# Side-chain requirements of a minibinder against the UNC-5 death domain

A phenylalanine projecting from a helix, with other aromatic side chains clustered around it, marks the binding site considered here on the death domain of the *Caenorhabditis elegans* netrin receptor UNC-5. The binder is a helical protein of 81 residues. Every structure and binding outcome described below is computationally predicted, and none is measured.

Target sequence: ELARLLDMPNESHSDWRGLAKKLHYDRYLQFFASFPDCSPTSLLLDLWEASSSGSARAVPDLLQTLRVMGRPDAVMVLERFL

Starting binder sequence: SNLSPGEQEAVNKVLTKEAFKSIRKLIKKIKKRPLTEKEFDEASAEMLSLFQTIAGSSKKKADEEEAKAYFFEFALILMAQ

Predicted starting complex, target first:
Amino acid sequence: ELARLLDMPNESHSDWRGLAKKLHYDRYLQFFASFPDCSPTSLLLDLWEASSSGSARAVPDLLQTLRVMGRPDAVMVLERFL
Amino acid sequence: SNLSPGEQEAVNKVLTKEAFKSIRKLIKKIKKRPLTEKEFDEASAEMLSLFQTIAGSSKKKADEEEAKAYFFEFALILMAQ
């Protein structure tokens, strides 16, 4: 299940670089921008989902990360699909 | 370059094919053992260069999707180490 809700940011742009750094993907940052027809946010979340292997803590950890980033708007959207 | 459109297309197909071949070799290499930090940096730089080559030499959606799949495999292997 993809959190595609972050692909279409409102006027307050989601900072996918900030999210990548918080998830410890900063070494892969340039790769997310390497695919011209793909959203960096979508690729980032797909990788995060794959690396999480269905852990029960994955979604709570993502929600907390978004809160720390000051993105309660994204938290609210994600929580509606829980 | 003064290549005709047909000649440029043929060159681009070779570049794309060789880049995917190099990607597969690199993935096989990193599966063999955990990498040092220096080896990690070198493999990442090589892989990024190969994806950029494909992006510049192919406009096919299928090639982009295949490259994305190799990126995920590459990243997941390295994160498991």

The phenylalanine is the target's Phe31, and its aromatic neighbours are Tyr28, Phe32 and Phe35. The binder's second helix runs past Phe31 and forms salt bridges with the target's Arg27. Its third helix crosses the aromatic cluster and reaches a target helix bearing Leu43, Asp46 and Leu47. Each trial makes a single change to the best design so far and is judged against that design.

## The second helix, from target Arg27 to Phe35

In the first trial, Phe40Lys is predicted to stabilize the complex greatly. The binder's phenylalanine lies against Arg27 and Tyr28 in a target loop. Lysine touches only Arg27, and the binder's Ser44 now reaches that arginine too. Charge attraction cannot explain the gain, since lysine and arginine are both positive. More plausibly, a flexible polar chain suits this edge of the site better than a rigid ring. Lys40 is carried forward.

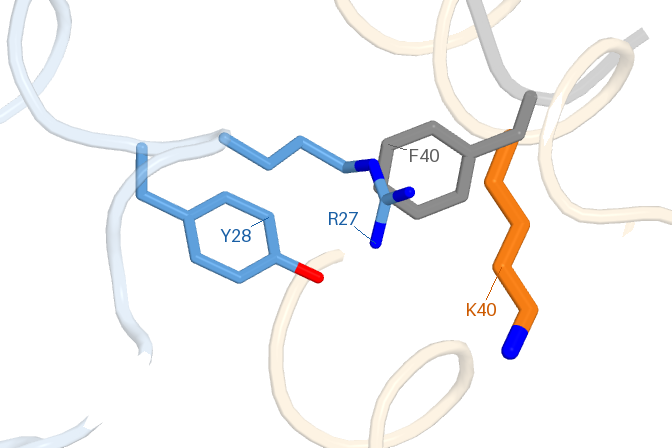
Phe40Lys beside the target's Arg27 and Tyr28, with the old side chain in gray, the new one in orange and target residues in blue. Only one of the repeated predictions is pictured each time, with dashes for its possible hydrogen bonds; some don't hold up in repeat predictions, and the text doesn't count them.

With Phe51Ile, further along the same helix, predicted affinity is higher. Both side chains rest against the target's Phe31 and Phe35. Elsewhere, the binder's Ala55 gains contact with target Pro36, and its Phe72 with target Leu47. The smaller hydrophobic residue may let the helices settle more comfortably on the target. Ile51 joins Lys40 in the best design so far.

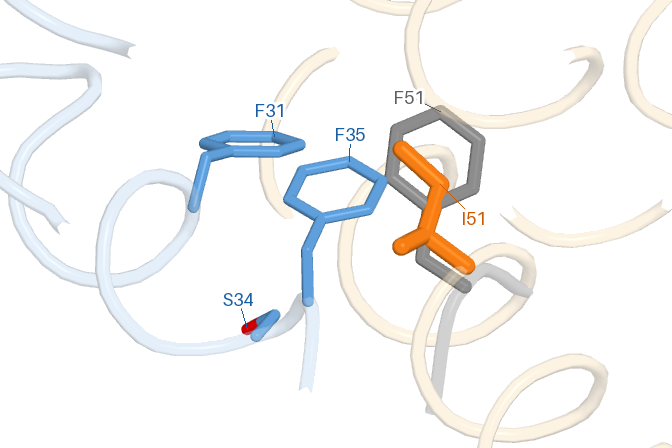
Phe51Ile with the target's Phe31, Ser34 and Phe35.

## The third helix over the aromatic cluster

Lys68Met is predicted to be neutral. Lysine contacts the target's Phe35 and Leu43, whereas methionine contacts Phe35 and Cys38. The position seems to use the length of its side chain more than the charge at its tip. Lys68 stays.

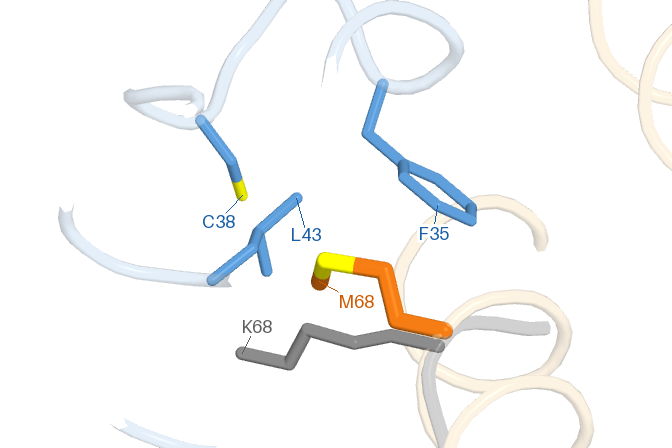
Lys68Met among the target's Phe35, Cys38 and Leu43.

Phe71Ile is predicted to be severely damaging. The binder's Phe71 nestles among the target's Tyr28, Phe31, Phe32 and Phe35, and with isoleucine in its place the binder cannot be reliably positioned on the target. There are thus no new contacts to interpret, but a short branched chain probably cannot fill the space occupied by the ring. The change is discarded.

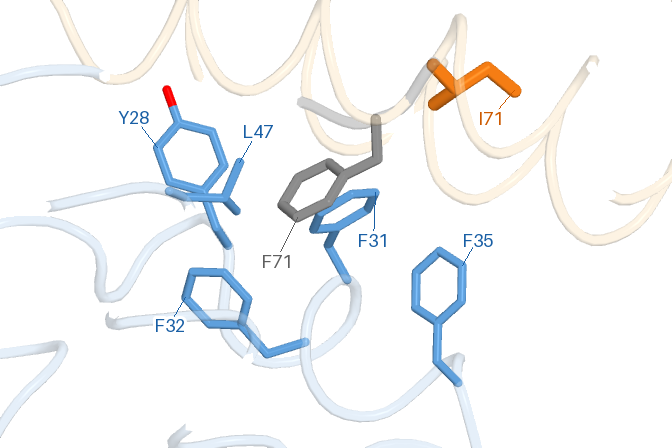
Phe71Ile with the target's Tyr28, Phe31, Phe32, Phe35 and Leu47.

## The polar edge at target Arg27

Lys40Gln is predicted to be tolerated, without a clear gain. Glutamine donates or accepts hydrogen bonds through an uncharged amide, and here it forms one with the target's Arg27, replacing a close approach of like charges. The similar outcome supports the idea that the earlier benefit comes from exchanging the ring for a flexible polar chain. The best design so far keeps Lys40.

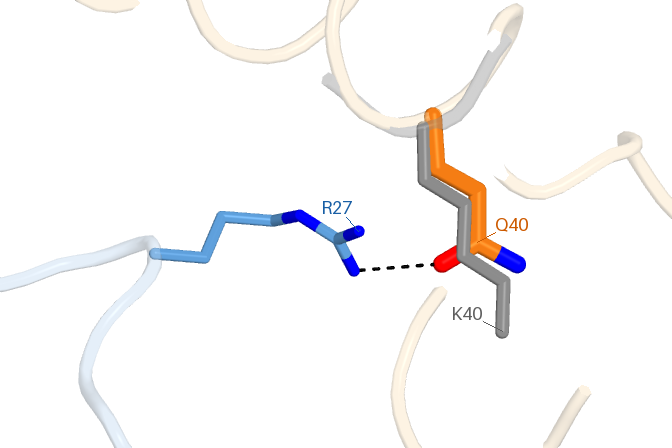
Lys40Gln next to the target's Arg27.

Glu37Met likewise leaves predicted affinity about the same. The binder's glutamate forms a salt bridge with target Arg27, which methionine only grazes. This bridge appears dispensable, perhaps because water competes for such charged groups and because the binder's Asp41 offers the arginine another partner. Glu37 is retained.

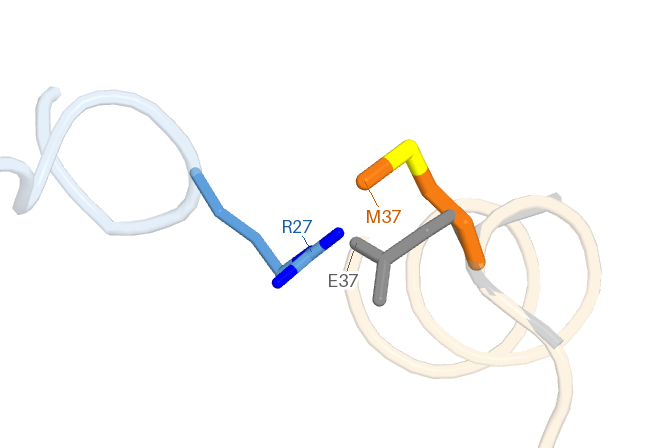
Glu37Met next to the target's Arg27.

## The third helix beside target Tyr28

Ala75Val is predicted to be neutral. Valine keeps alanine's contacts with the target's Tyr28 and Leu47 and extends to Tyr25. Nearby, some contacts form and others lapse: the binder's Leu78 reaches target Tyr28, for example, while its Leu76 leaves target Ala50. These shifts may offset one another, and Ala75 remains.

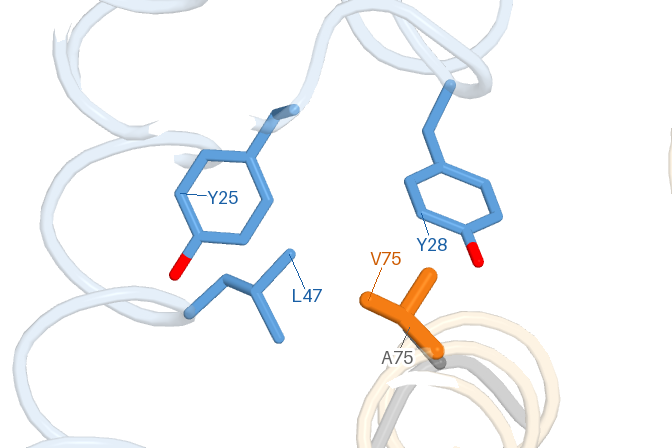
Ala75Val with the target's Tyr25, Tyr28 and Leu47.

Phe71Ser is predicted to destabilize the complex markedly. Serine loses the ring's contact with target Tyr28 and scarcely reaches Phe31, Phe32 and Phe35. A new salt bridge between binder Lys68 and target Asp37 does not make up the loss. Since hydrophobic isoleucine also fares badly here, the position probably needs the size and flat shape of the ring as well as its nonpolar character. Phe71 is kept.

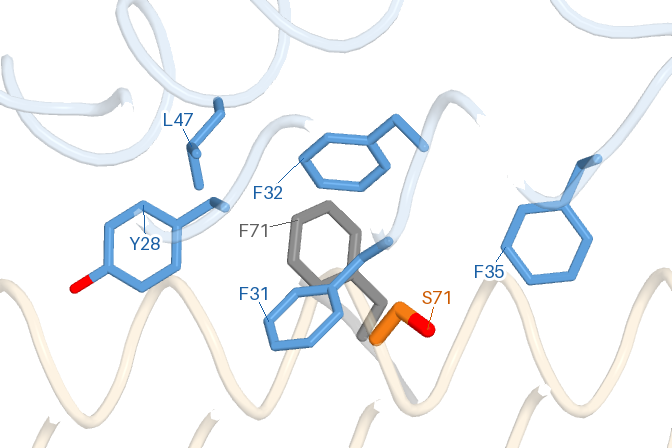
Phe71Ser with the target's Tyr28, Phe31, Phe32, Phe35 and Leu47.

Predicted affinity is much lower with Met79Pro. Near the end of the third helix, methionine spans the target's Tyr25, Tyr28 and Leu47, while proline merely brushes Tyr28. Proline also lacks the backbone amide hydrogen used in helical hydrogen bonding, so it may distort this end of the helix in addition to shortening the side chain. The change is dropped.

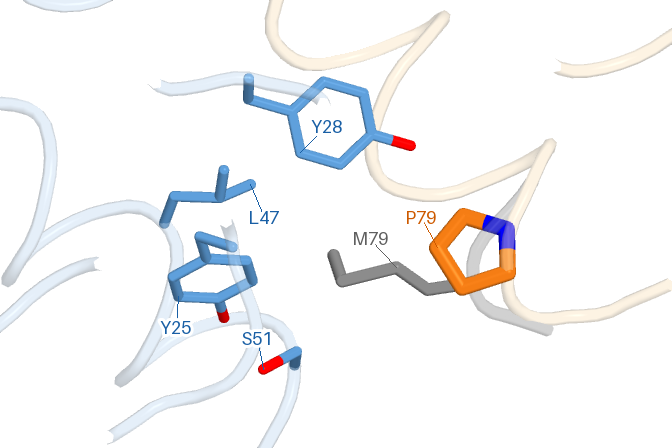
Met79Pro near the target's Tyr25, Tyr28, Leu47 and Ser51.

## The flanks of the aromatic cluster

On the second helix, Leu48Met is predicted to be deleterious. Both residues touch the target's Gln30 and Phe31, so their direct contacts do not explain the result. The binder's Ser44 does lose touch with Phe31, and its Ala55 with target Pro36, which suggests that branched leucine seats the helix better than flexible methionine. Leu48 stays.

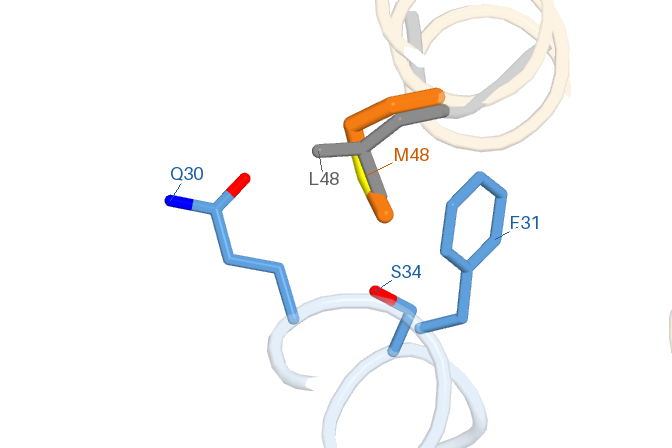
Leu48Met beside the target's Gln30, Phe31 and Ser34.

Met79Glu, back on the third helix, is predicted to be tolerated. Glutamate gives up the contacts with target Tyr25 and Leu47, but still lies along Tyr28 and forms a hydrogen bond with it. Methionine's broad hydrophobic contact is therefore apparently replaceable, and proline's penalty more likely reflects its backbone or its poor reach to Tyr28. With no clear gain, Met79 is retained.

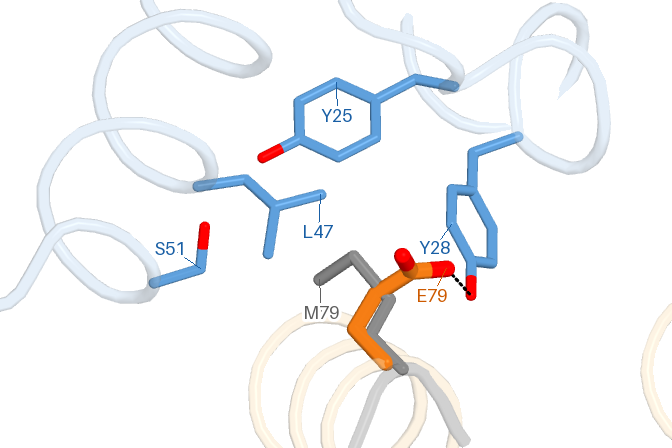
Met79Glu near the target's Tyr25, Tyr28, Leu47 and Ser51.

Ser44Trp is predicted to be highly damaging. The small serine on the second helix sits close against the target's Arg27 and Phe31, and the tryptophan variant yields no trustworthy arrangement of the complex. The likely reason is that a bulky indole has no room between the helix and the target. Ser44 is kept.

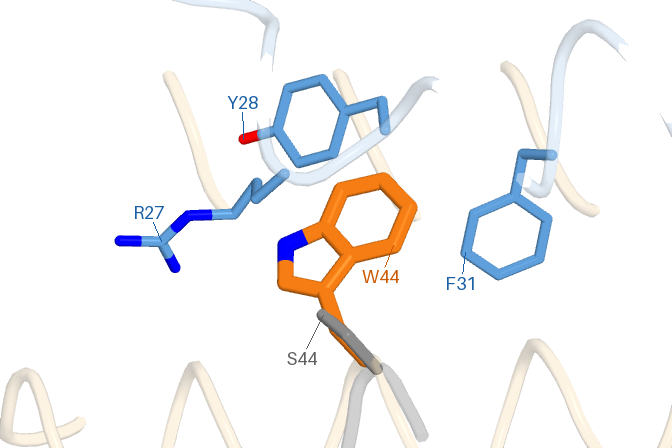
Ser44Trp with the target's Arg27, Tyr28 and Phe31.

## The target's Pro36 loop and the helix beyond it

With Ala55Tyr, predicted affinity is lower. Alanine, on the binder's second helix, touches only target Pro36, and tyrosine adds Phe35. However, the binder's Glu64 loses both its contact with Phe35 and its hydrogen bond to the backbone of target Asp37. The binder's Lys61 and Lys68 form salt bridges with that aspartate, while its Glu65 brings a like charge close. The larger residue seems to rearrange the fit around this loop at a net cost, and Ala55 remains.

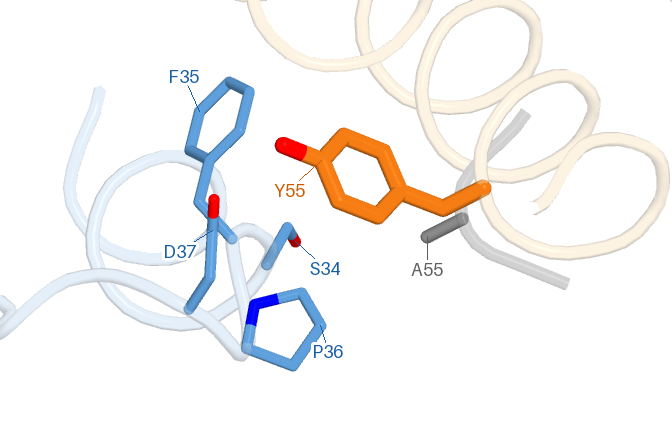
Ala55Tyr alongside the target's Ser34, Phe35, Pro36 and Asp37.

Phe72Ile is predicted to be advantageous. From the third helix, phenylalanine contacts the target's Leu43, Asp46 and Leu47, whereas isoleucine keeps only Leu43 and Asp46. The binder's neighbouring Phe71 trades target Phe35 for Leu43, and its Lys68 gains target Cys38. A more compact side chain may allow the two helices to fit together better. Ile72 is carried forward.

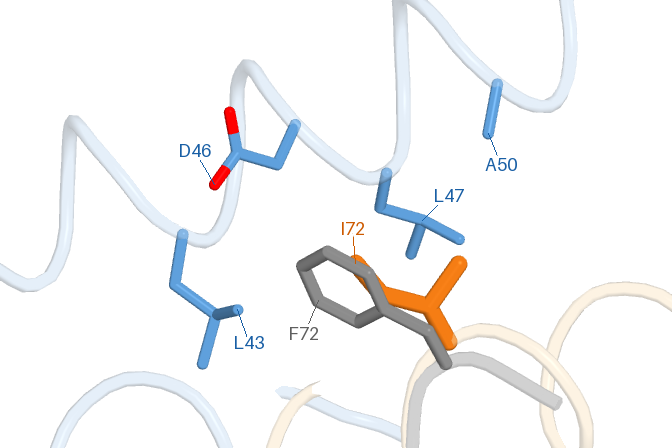
Phe72Ile facing the target's Leu43, Asp46, Leu47 and Ala50.

## The interface as a whole

The best design overall combines Phe40Lys, Phe51Ile and Phe72Ile. Its interface is modelled with confidence, and its predicted affinity is much higher than that of the starting design.

Final binder sequence: SNLSPGEQEAVNKVLTKEAFKSIRKLIKKIKKRPLTEKEKDEASAEMLSLIQTIAGSSKKKADEEEAKAYFIEFALILMAQ

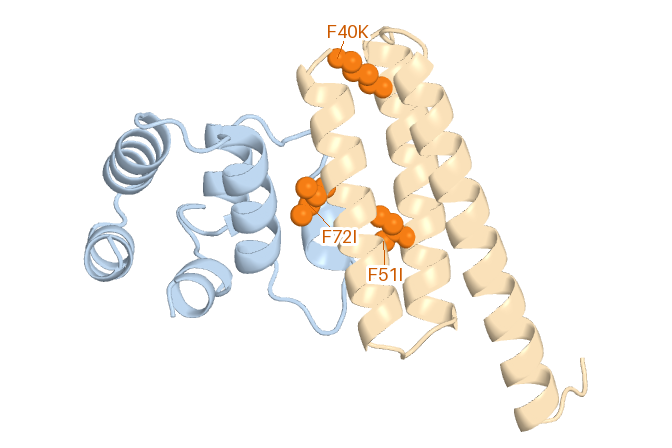
The whole final complex, with the target in pale blue, the binder in pale orange and side chains that differ from the start as orange spheres.

The predictions favor a binder that places an aromatic ring from position 71 into the target's aromatic cluster, with aliphatic residues around it. Leu48 and Ile51 cover target Phe31, and Ile72 meets the target helix at Leu43 and Asp46. The same phenylalanine-to-isoleucine change is predicted to help at binder positions 51 and 72 and to do severe harm at 71, so location matters as much as chemistry.

Beside target Arg27, the predictions favor a flexible polar residue at binder position 40, either lysine or glutamine. They allow some latitude elsewhere on the binder, accepting methionine at 37 or 68, valine at 75 and glutamate at 79. They favor keeping positions 44 and 55 small, and avoiding phenylalanine at 40, methionine at 48, proline at 79 and the loss of the ring at 71.